Mutating a minibinder against a plant RNA ligase/cyclic nucleotide phosphodiesterase family protein

The starting design is a 93-residue minibinder that lays its second and third helices against the target, a flowering-plant protein of the RNA ligase/cyclic nucleotide phosphodiesterase family. All structures and binding outcomes here are computed, and none is measured.

Target: MAQGQGAMTTPSPTPATNPPQAEVPPAAVGRQQQGYAVELYFDPALENQVLKAWNVLARRQISTQLIEMAARPHLTLLSVPTLDPLRLHAALRSLAARLDPLPLTLSSVGAFPSSSSSSSSSDAGVLFLAPTPSAALLHLHSQLCEALRKEGVEAPEEFRPDSWVPHCSVAQDVPRSRIADAFCILRDLKLPVSGYVMDIGLVEFSPVQEIFSFPLGSGSEA

Starting design: GLEELIERVEELQEEIVEELEEELDLDEMSPEAREELLREARDVFADLVGQAAGLVPEGDEIKPRRPLSEEELEERVRRVVEFFIFLFRKANR

In silico complex, binder last:
Amino acid sequence: MAQGQGAMTTPSPTPATNPPQAEVPPAAVGRQQQGYAVELYFDPALENQVLKAWNVLARRQISTQLIEMAARPHLTLLSVPTLDPLRLHAALRSLAARLDPLPLTLSSVGAFPSSSSSSSSSDAGVLFLAPTPSAALLHLHSQLCEALRKEGVEAPEEFRPDSWVPHCSVAQDVPRSRIADAFCILRDLKLPVSGYVMDIGLVEFSPVQEIFSFPLGSGSEA
Amino acid sequence: GLEELIERVEELQEEIVEELEEELDLDEMSPEAREELLREARDVFADLVGQAAGLVPEGDEIKPRRPLSEEELEERVRRVVEFFIFLFRKANR
């Protein structure tokens, strides 16, 4: 683990500071130059509740990126810089057919701090609605990770089953000076709100564009 | 325009209600479950009409950036139909 071990003399045994650090879950939408994400989508009523939050924050000029990208409200199951969408089509279709629509409750407001020091002087944050992390939701996520691993797609560390923090973003790139105001606005939401996850899809970034999506539980066997 | 989109959503709403009544056995549901399903359908379609028109359907004054295209509207209607079929089947299990 010593740095600079090509020379006979090691200057000092320092921790390896060269490895990248995964400090903040990436916003799957908005900041990536290229990449892909697998997302879960909600029933129309729950989706509308999330859109109300997006619209209020955009009207208050706190966060507009999600509306400007024309994204759908979602949970991100994983995000990776590269993959072959054609290889994933059959796998995601098959997984979606084996799953049922999943009960989901968005139960609290949370935040991820910005910790990236290499990208910007902006101290921007992400605010989100946190789903109750039911066993069924965590199991669905684990099933996806396994299905993708079989197709050669490894989940990044922050999206592994034991590290994933499920969240539904409602604001990103929020300036530090606006975070408290955003929380006050979001506290007026009538949480918890409940509904169902109804679809799973694949998007690519920059711009955000759906590649394909499939309904969960394409019906019971006839 | 806006009036055309609203008429189209209302027409689709009627078709979906008729399809639900024909394909699903609503009379076997409890009266409470049937009323809940129908109320959910009305609320979701009212929200969809607002989105298609660029209007917020409840007391929120924020409007979408753009009206839905015809393709986007049809896709959202399809998702609504799938959701209500799911709810109906769940209520009958």
């Amino acid at each position: 683990m010593a740095q600079g071990q090509g020379a006979m003399t090691t200057p000092s045994p320092t921790p390896a500071t060269n490895p990248p650090q995964a400090e903040v879950p990436p916003a799957a939408v908005g900041r990536q130059q290229q990449g892909y994400a697998v997302e879960l989508y909600f029933d129309p009523a729950l989706e509308n509740q999330v859109l109300k939050a997006w619209n209020v924050l955009a009207r208050r000029q706190i966060s507009t990126q999600l509306i400007e990208m024309a994204a759908r409200p979602h949970l991100t199951l994983l995000s990776v810089p590269t993959l072959d969408p054609l290889r994933l089509h059959a796998a995601l279709r098959s997984l979606a057919a084996r799953l049922d629509p999943l009960p989901l409750t968005l139960s609290s407001v949370g935040a991820f701090p910005s910790s990236s020091s290499s990208s910007s002087s902006s101290d921007a944050g992400v605010l989100f609605l946190a789903p109750t992390p039911s066993a069924a939701l965590l199991h669905l996520h684990s099933q996806l990770c396994e299905a993708l691993r079989k197709e050669g797609v490894e989940a990044p560390e922050e999206f592994r089953p034991d590290s994933w923090v499920p969240h539904c973003s409602v604001a990103q790139d929020v300036p530090r000076s606006r975070i408290a105001d955003a929380f006050c606005i979001l506290r007026d939401l009538k949480l918890p709100v409940s509904g169902y996850v109804m679809d799973i899809g694949l998007v690519e970034f920059s711009p955000v564009q759906e590649i394909f999506s499939f309904p969960l539980g394409s019906g019971s066997e006839a | 325009g806006l009036e055309e989109l609203i008429e189209r959503v209302e027409e689709l709403q009627e078709e979906i209600v008729e399809e639900l009544e024909e394909e699903l056995d609503l009379d076997e549901m409890s009266p409470e479950a049937r009323e809940e399903l129908l109320r959910e359908a009305r609320d979701v379609f009212a929200d969809l009409v607002g989105q298609a028109a660029g209007l917020v359907p409840e007391g929120d004054e924020i409007k979408p950036r753009r009206p839905l295209s015809e393709e986007e509207l049809e896709e959202r209607v399809r998702r609504v139909v799938e959701f209500f079929i799911f709810l109906f089947r769940k209520a009958n299990r």

Binder helix 2 meets target A45 and N48, while helix 3 covers target P44, Y196 and M198. Each variant is made from the parent, the best design so far, and all mutations are in the binder.

1. Problem: In the helices, V44 rests on target A45, Q51 hydrogen-bonds to target N48, and F83 covers target D43, P44, Y196 and M198. Is the V44G, Q51K, F83K variant predicted to outperform the parent? Solution: No, it underperforms badly and finds no reliable pose. Losing two hydrophobic side chains may be responsible, though the mutations cannot be separated.

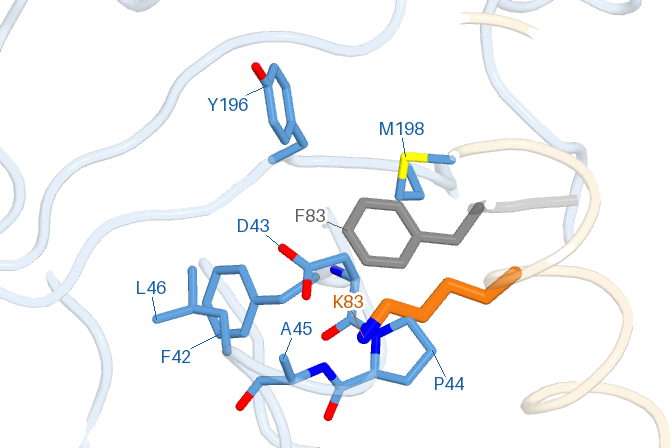
F83K on the parent's pose near target P44, Y196 and M198, with the old side chain gray, the new orange and the target blue. Each close-up shows one of several predicted models, with close polar atoms joined by dashes; the discussion ignores those that don't recur across predictions.

2. Problem: Strand residue I62 touches target R59, and loop residue R65 touches target I67 and E68. Do I62V, R65K and F83I compromise predicted recognition? Solution: Yes, severely, leaving no convincing placement. The first two are conservative, so suspicion falls on losing the broad aromatic ring, without proof.

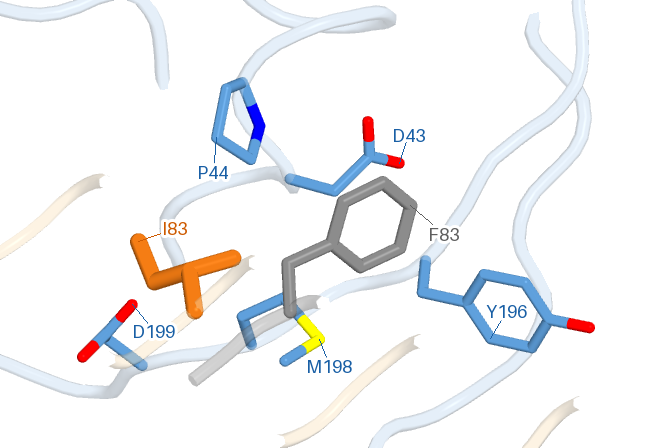
F83I on the parent's pose, beside target P44, Y196 and M198.

3. Problem: A52, in helix 2, has no lasting target contact. Is A52K predicted to be a stronger binder? Solution: Yes, much stronger, and it becomes the parent. The lysine hydrogen-bonds to the backbone of target A71, which alanine's side chain cannot do. The pose also shifts: binder V44 gains target P44 and N48, and binder L48 gains target E47, while some contacts go, including binder F83 with target Y196. The benefit may come from this reseating as well as the new bond.

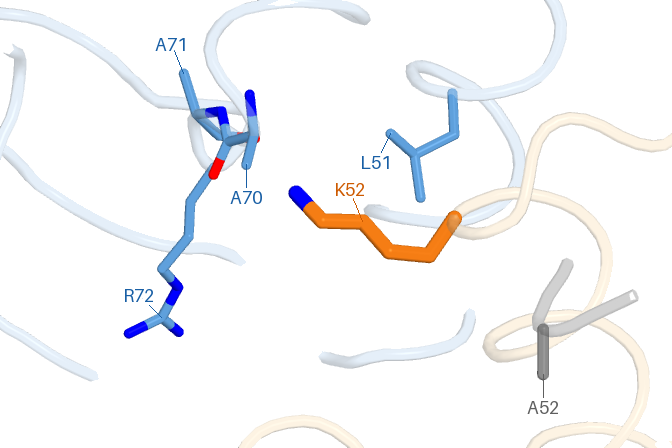
A52K near target A70, A71 and R72, with the old binder laid onto the new pose.

4. Problem: V80, in helix 3, sits against target P44. Does V80L outperform the parent in the model? Solution: No, it falls far behind. Leucine still touches that proline, so the contacts offer no explanation; perhaps the space suits only the shorter side chain.

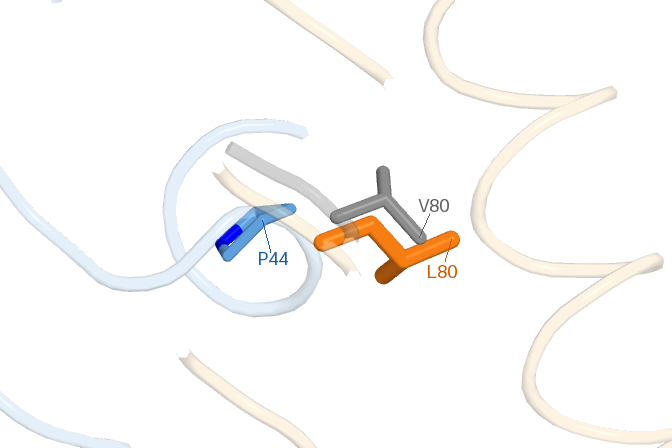
V80L beside target P44.

5. Problem: Loop residue G54 grazes target N55. Does G54M compromise modelled recognition? Solution: No, it is essentially unaffected. Methionine lies against target N55, A58 and I67, but this added packing apparently contributes little.

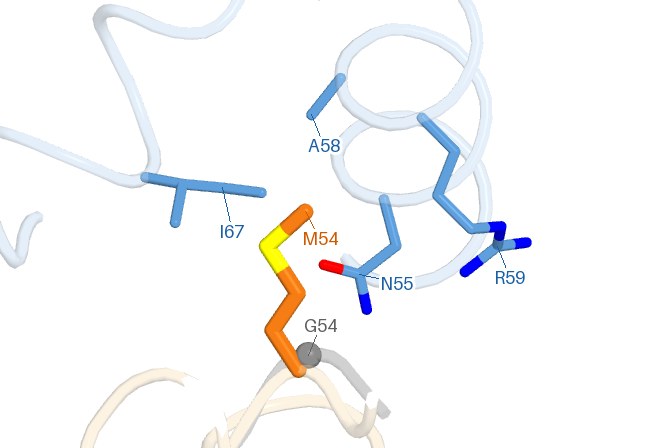
G54M with target N55, A58 and I67.

6. Problem: R65 now only brushes target A58, R59 and I67. Is R65L expected to bind more strongly? Solution: No, about equally. Leucine skims target I67 and E68, suggesting that this loop position bears little load and needs no charge.

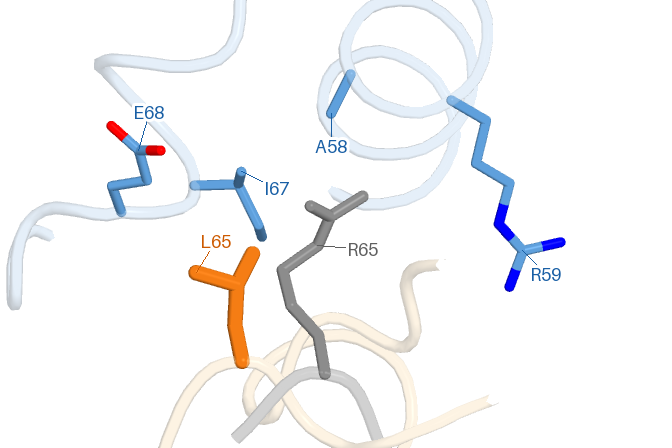
R65L near target R59, I67 and E68.

7. Problem: Consider G54 again, with its faint touch on target N55. Is G54R predicted to outperform the parent? Solution: No, they perform alike. Arginine packs against that asparagine. With both hydrophobic and charged side chains tolerated, the position seems permissive.

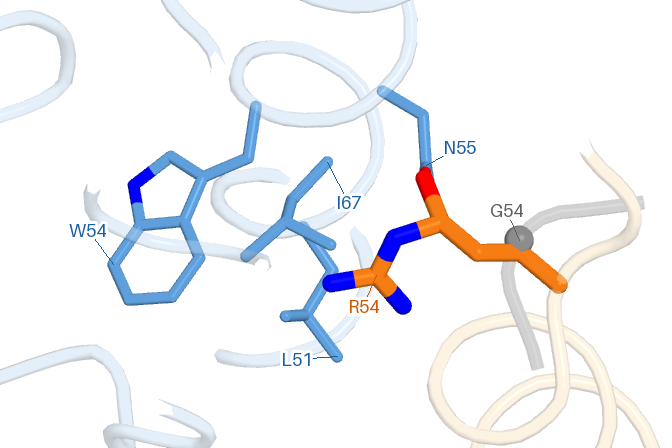
G54R among target W54, N55 and I67.

8. Problem: Along helix 2, D47 hydrogen-bonds to target N48, Q51 touches target L51 and K52 and bonds to target N55, and K52 bonds to the target A71 backbone. Do D47S, Q51N and K52F compromise predicted recognition? Solution: No, it improves, and this variant is the new parent. Serine nearly lets go of target N48, which the new asparagine now hydrogen-bonds, and phenylalanine rests on target A70. Exchanging an exposed polar bond for nonpolar packing may help, but no single mutation can take the credit.

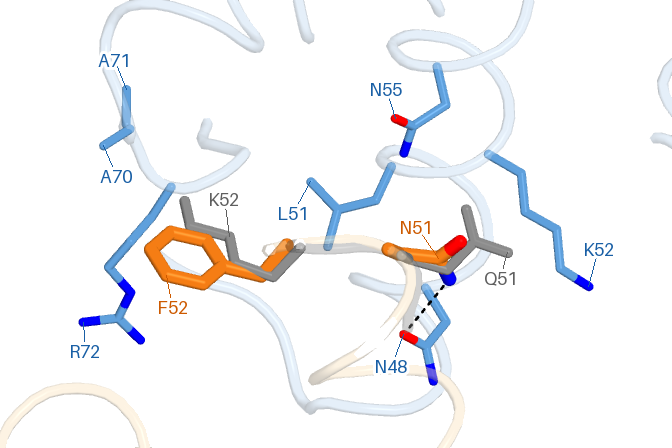
Q51N and K52F with target N48, L51, N55 and A70.

9. Problem: R79, in helix 3, forms a salt bridge with target E47 and lies against the like-charged target R72. Is R79W a stronger predicted binder? Solution: No, far weaker. The binder adopts a different pose, with tryptophan on target L51, K52 and N55. The salt bridge probably helps fix the orientation, outweighing any repulsion.

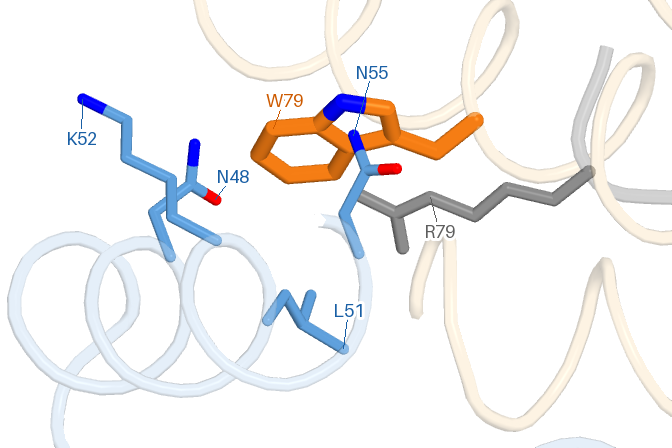
R79W near target L51, K52 and N55, with the old binder laid onto the new pose.

10. Problem: S47 grazes target N48, N51 bonds to target N48 and N55, and loop residue R66 bonds to the target I67 backbone and touches target A70. Does the S47D, N51Q, R66K variant outperform the parent in prediction? Solution: No, it does much worse. Both restored residues hydrogen-bond to target N48, but lysine makes no stable contact. Binder F52 also leaves target A70, and binder L48 leaves target P44. Losing the loop's hold is plausible as a cause, though the reversions may contribute.

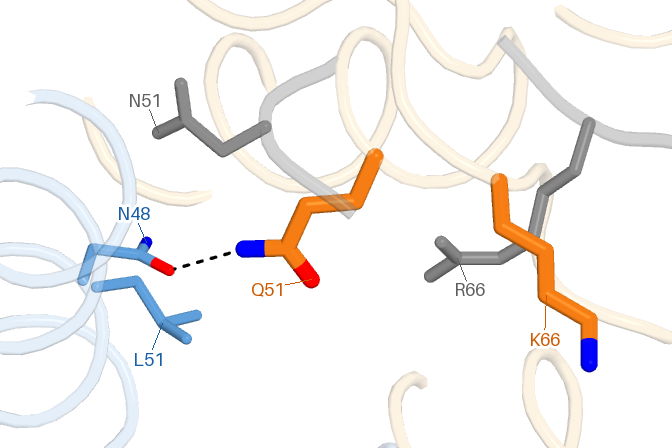
N51Q and R66K, with target N48 and L51 drawn and the old binder laid onto the new pose.

11. Problem: N51 and R79 hold their polar contacts with target N48 and E47, while L87 in helix 3 brushes target Y196. Do N51D, R79K and L87G compromise computed recognition? Solution: Yes, heavily, and no dependable pose emerges. Lysine may reproduce the salt bridge poorly, or glycine may loosen the helix; the causes remain entangled.

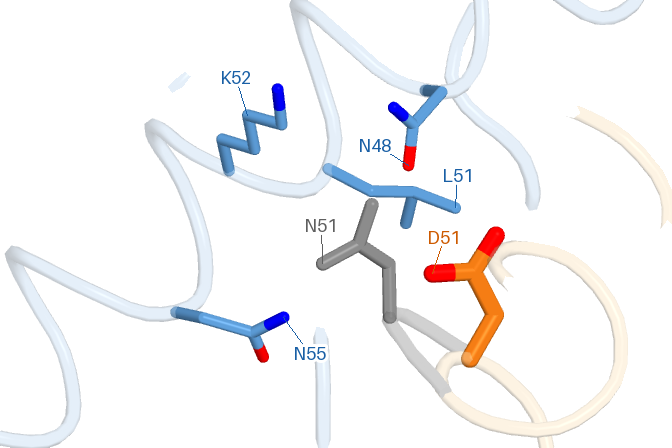
N51D with target N48, L51, K52 and N55.

12. Problem: Besides bonding to target N48 and N55, N51 rests on target L51. Is N51E alone predicted to bind more strongly? Solution: No, it is equivalent. Glutamate gives up target N48 but touches target K52 and adds a side-chain bond to target N55, apparently an even trade.

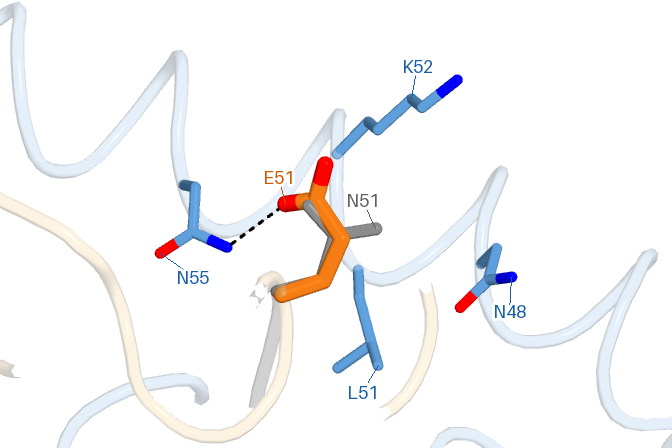
N51E with target N48, L51, K52 and N55.

13. Problem: V44 contacts target P44 and A45, with a backbone hydrogen bond to target N48. Is V44I expected to outperform the parent? Solution: No, the two are comparable. Isoleucine keeps the same contacts, so either branched side chain seems to fit.

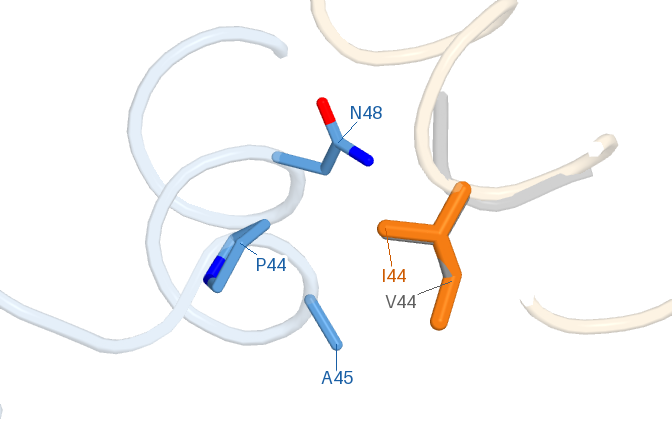
V44I against target P44, A45 and N48.

14. Problem: F83 now covers target D43, P44 and M198. Does F83G compromise predicted recognition? Solution: Yes, greatly. Glycine hardly reaches the patch, and the pose shifts, bringing binder F84 onto target P44 and rearranging the bonds to target N48. This lone mutation suggests that the ring is an anchor, although glycine may also weaken the helix.

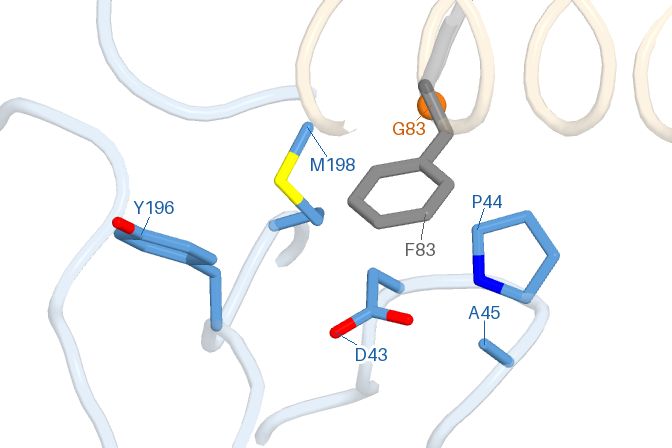
F83G near target D43, P44 and M198.

15. Problem: L48, in helix 2, lies on target P44, E47 and N48, while F83 covers its patch and L87 skims target Y196. Is the L48F, F83Y, L87S variant a stronger binder in the model? Solution: No, weaker. The new phenylalanine keeps only a backbone bond to target N48, tyrosine loses target M198, and serine makes no lasting contact. Thinner hydrophobic packing is the likely shared cause.

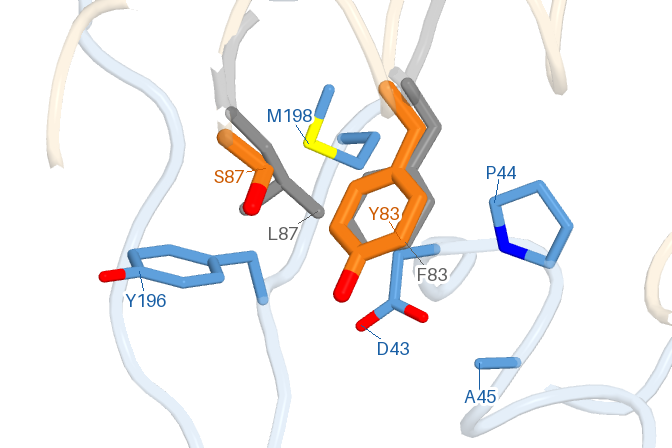
F83Y and L87S near target P44, Y196 and M198.

16. Problem: S47 is barely engaged with target N48, R66 holds the target I67 backbone, and K90 in helix 3 lies on target Y196. Is the S47K, R66I, K90R variant predicted to outperform the parent? Solution: No, it is far poorer, with no credible pose. Isoleucine cannot supply arginine's hydrogen bond, which again implicates that position without isolating it.

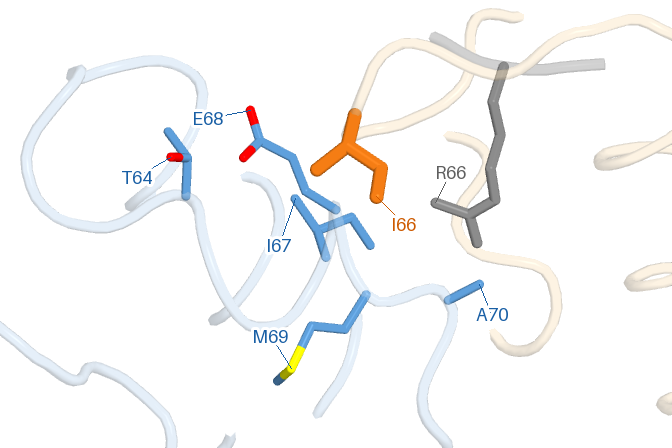
R66I on the parent's pose, near target I67 and A70.

17. Problem: R65 brushes target A58, I67 and E68. In helix 3, E82 sits near the like-charged target D199, and F86 covers target P101, Y196 and M198. Do R65K, E82A and F86D compromise modelled recognition? Solution: Yes, drastically, and the binder has no reliable placement. Putting a carboxylate on a hydrophobic patch probably outweighs any relief of repulsion, though neither is tested alone.

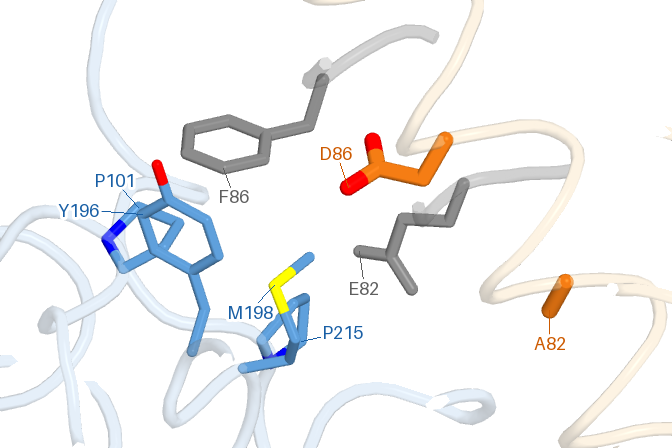
F86D and E82A on the parent's pose, near target P101, Y196 and M198.

The best design is variant 8, which differs from the start by D47S, Q51N and A52F. It has a confidently modelled interface and far better predicted binding than the starting design.

Final design: GLEELIERVEELQEEIVEELEEELDLDEMSPEAREELLREARDVFASLVGNFAGLVPEGDEIKPRRPLSEEELEERVRRVVEFFIFLFRKANR

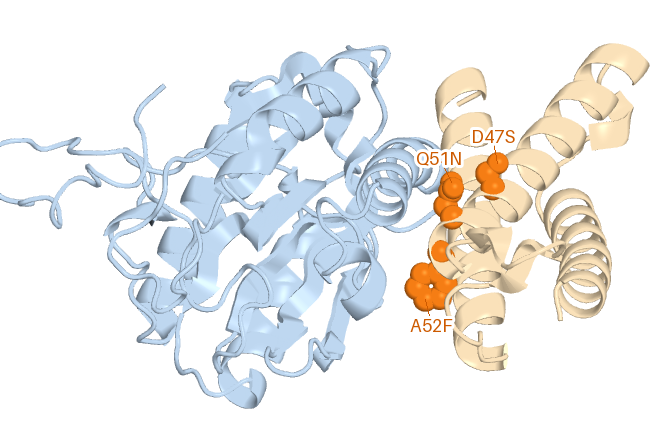
The final complex, with the target pale blue, the binder pale orange and the changed side chains as orange spheres.

What does this target want? The predictions favor hydrophobic cover over target P44, P101, Y196 and M198: phenylalanine at binder 83, the compact valine at 80, valine or isoleucine at 44 and, on evidence from combined mutations, leucine at 48 and phenylalanine at 86. They favor arginine at binder 79, facing target E47, and probably at 66, facing the target I67 backbone. Binder 52 does better with a side chain that reaches target A70 or A71, and binder 51 accepts asparagine or glutamate. Binder 54 and 65 tolerate the single changes tried but gain nothing. The predictions disfavor stripping the ring at 83, enlarging 80 to leucine, or trading the salt bridge at 79 for aromatic bulk.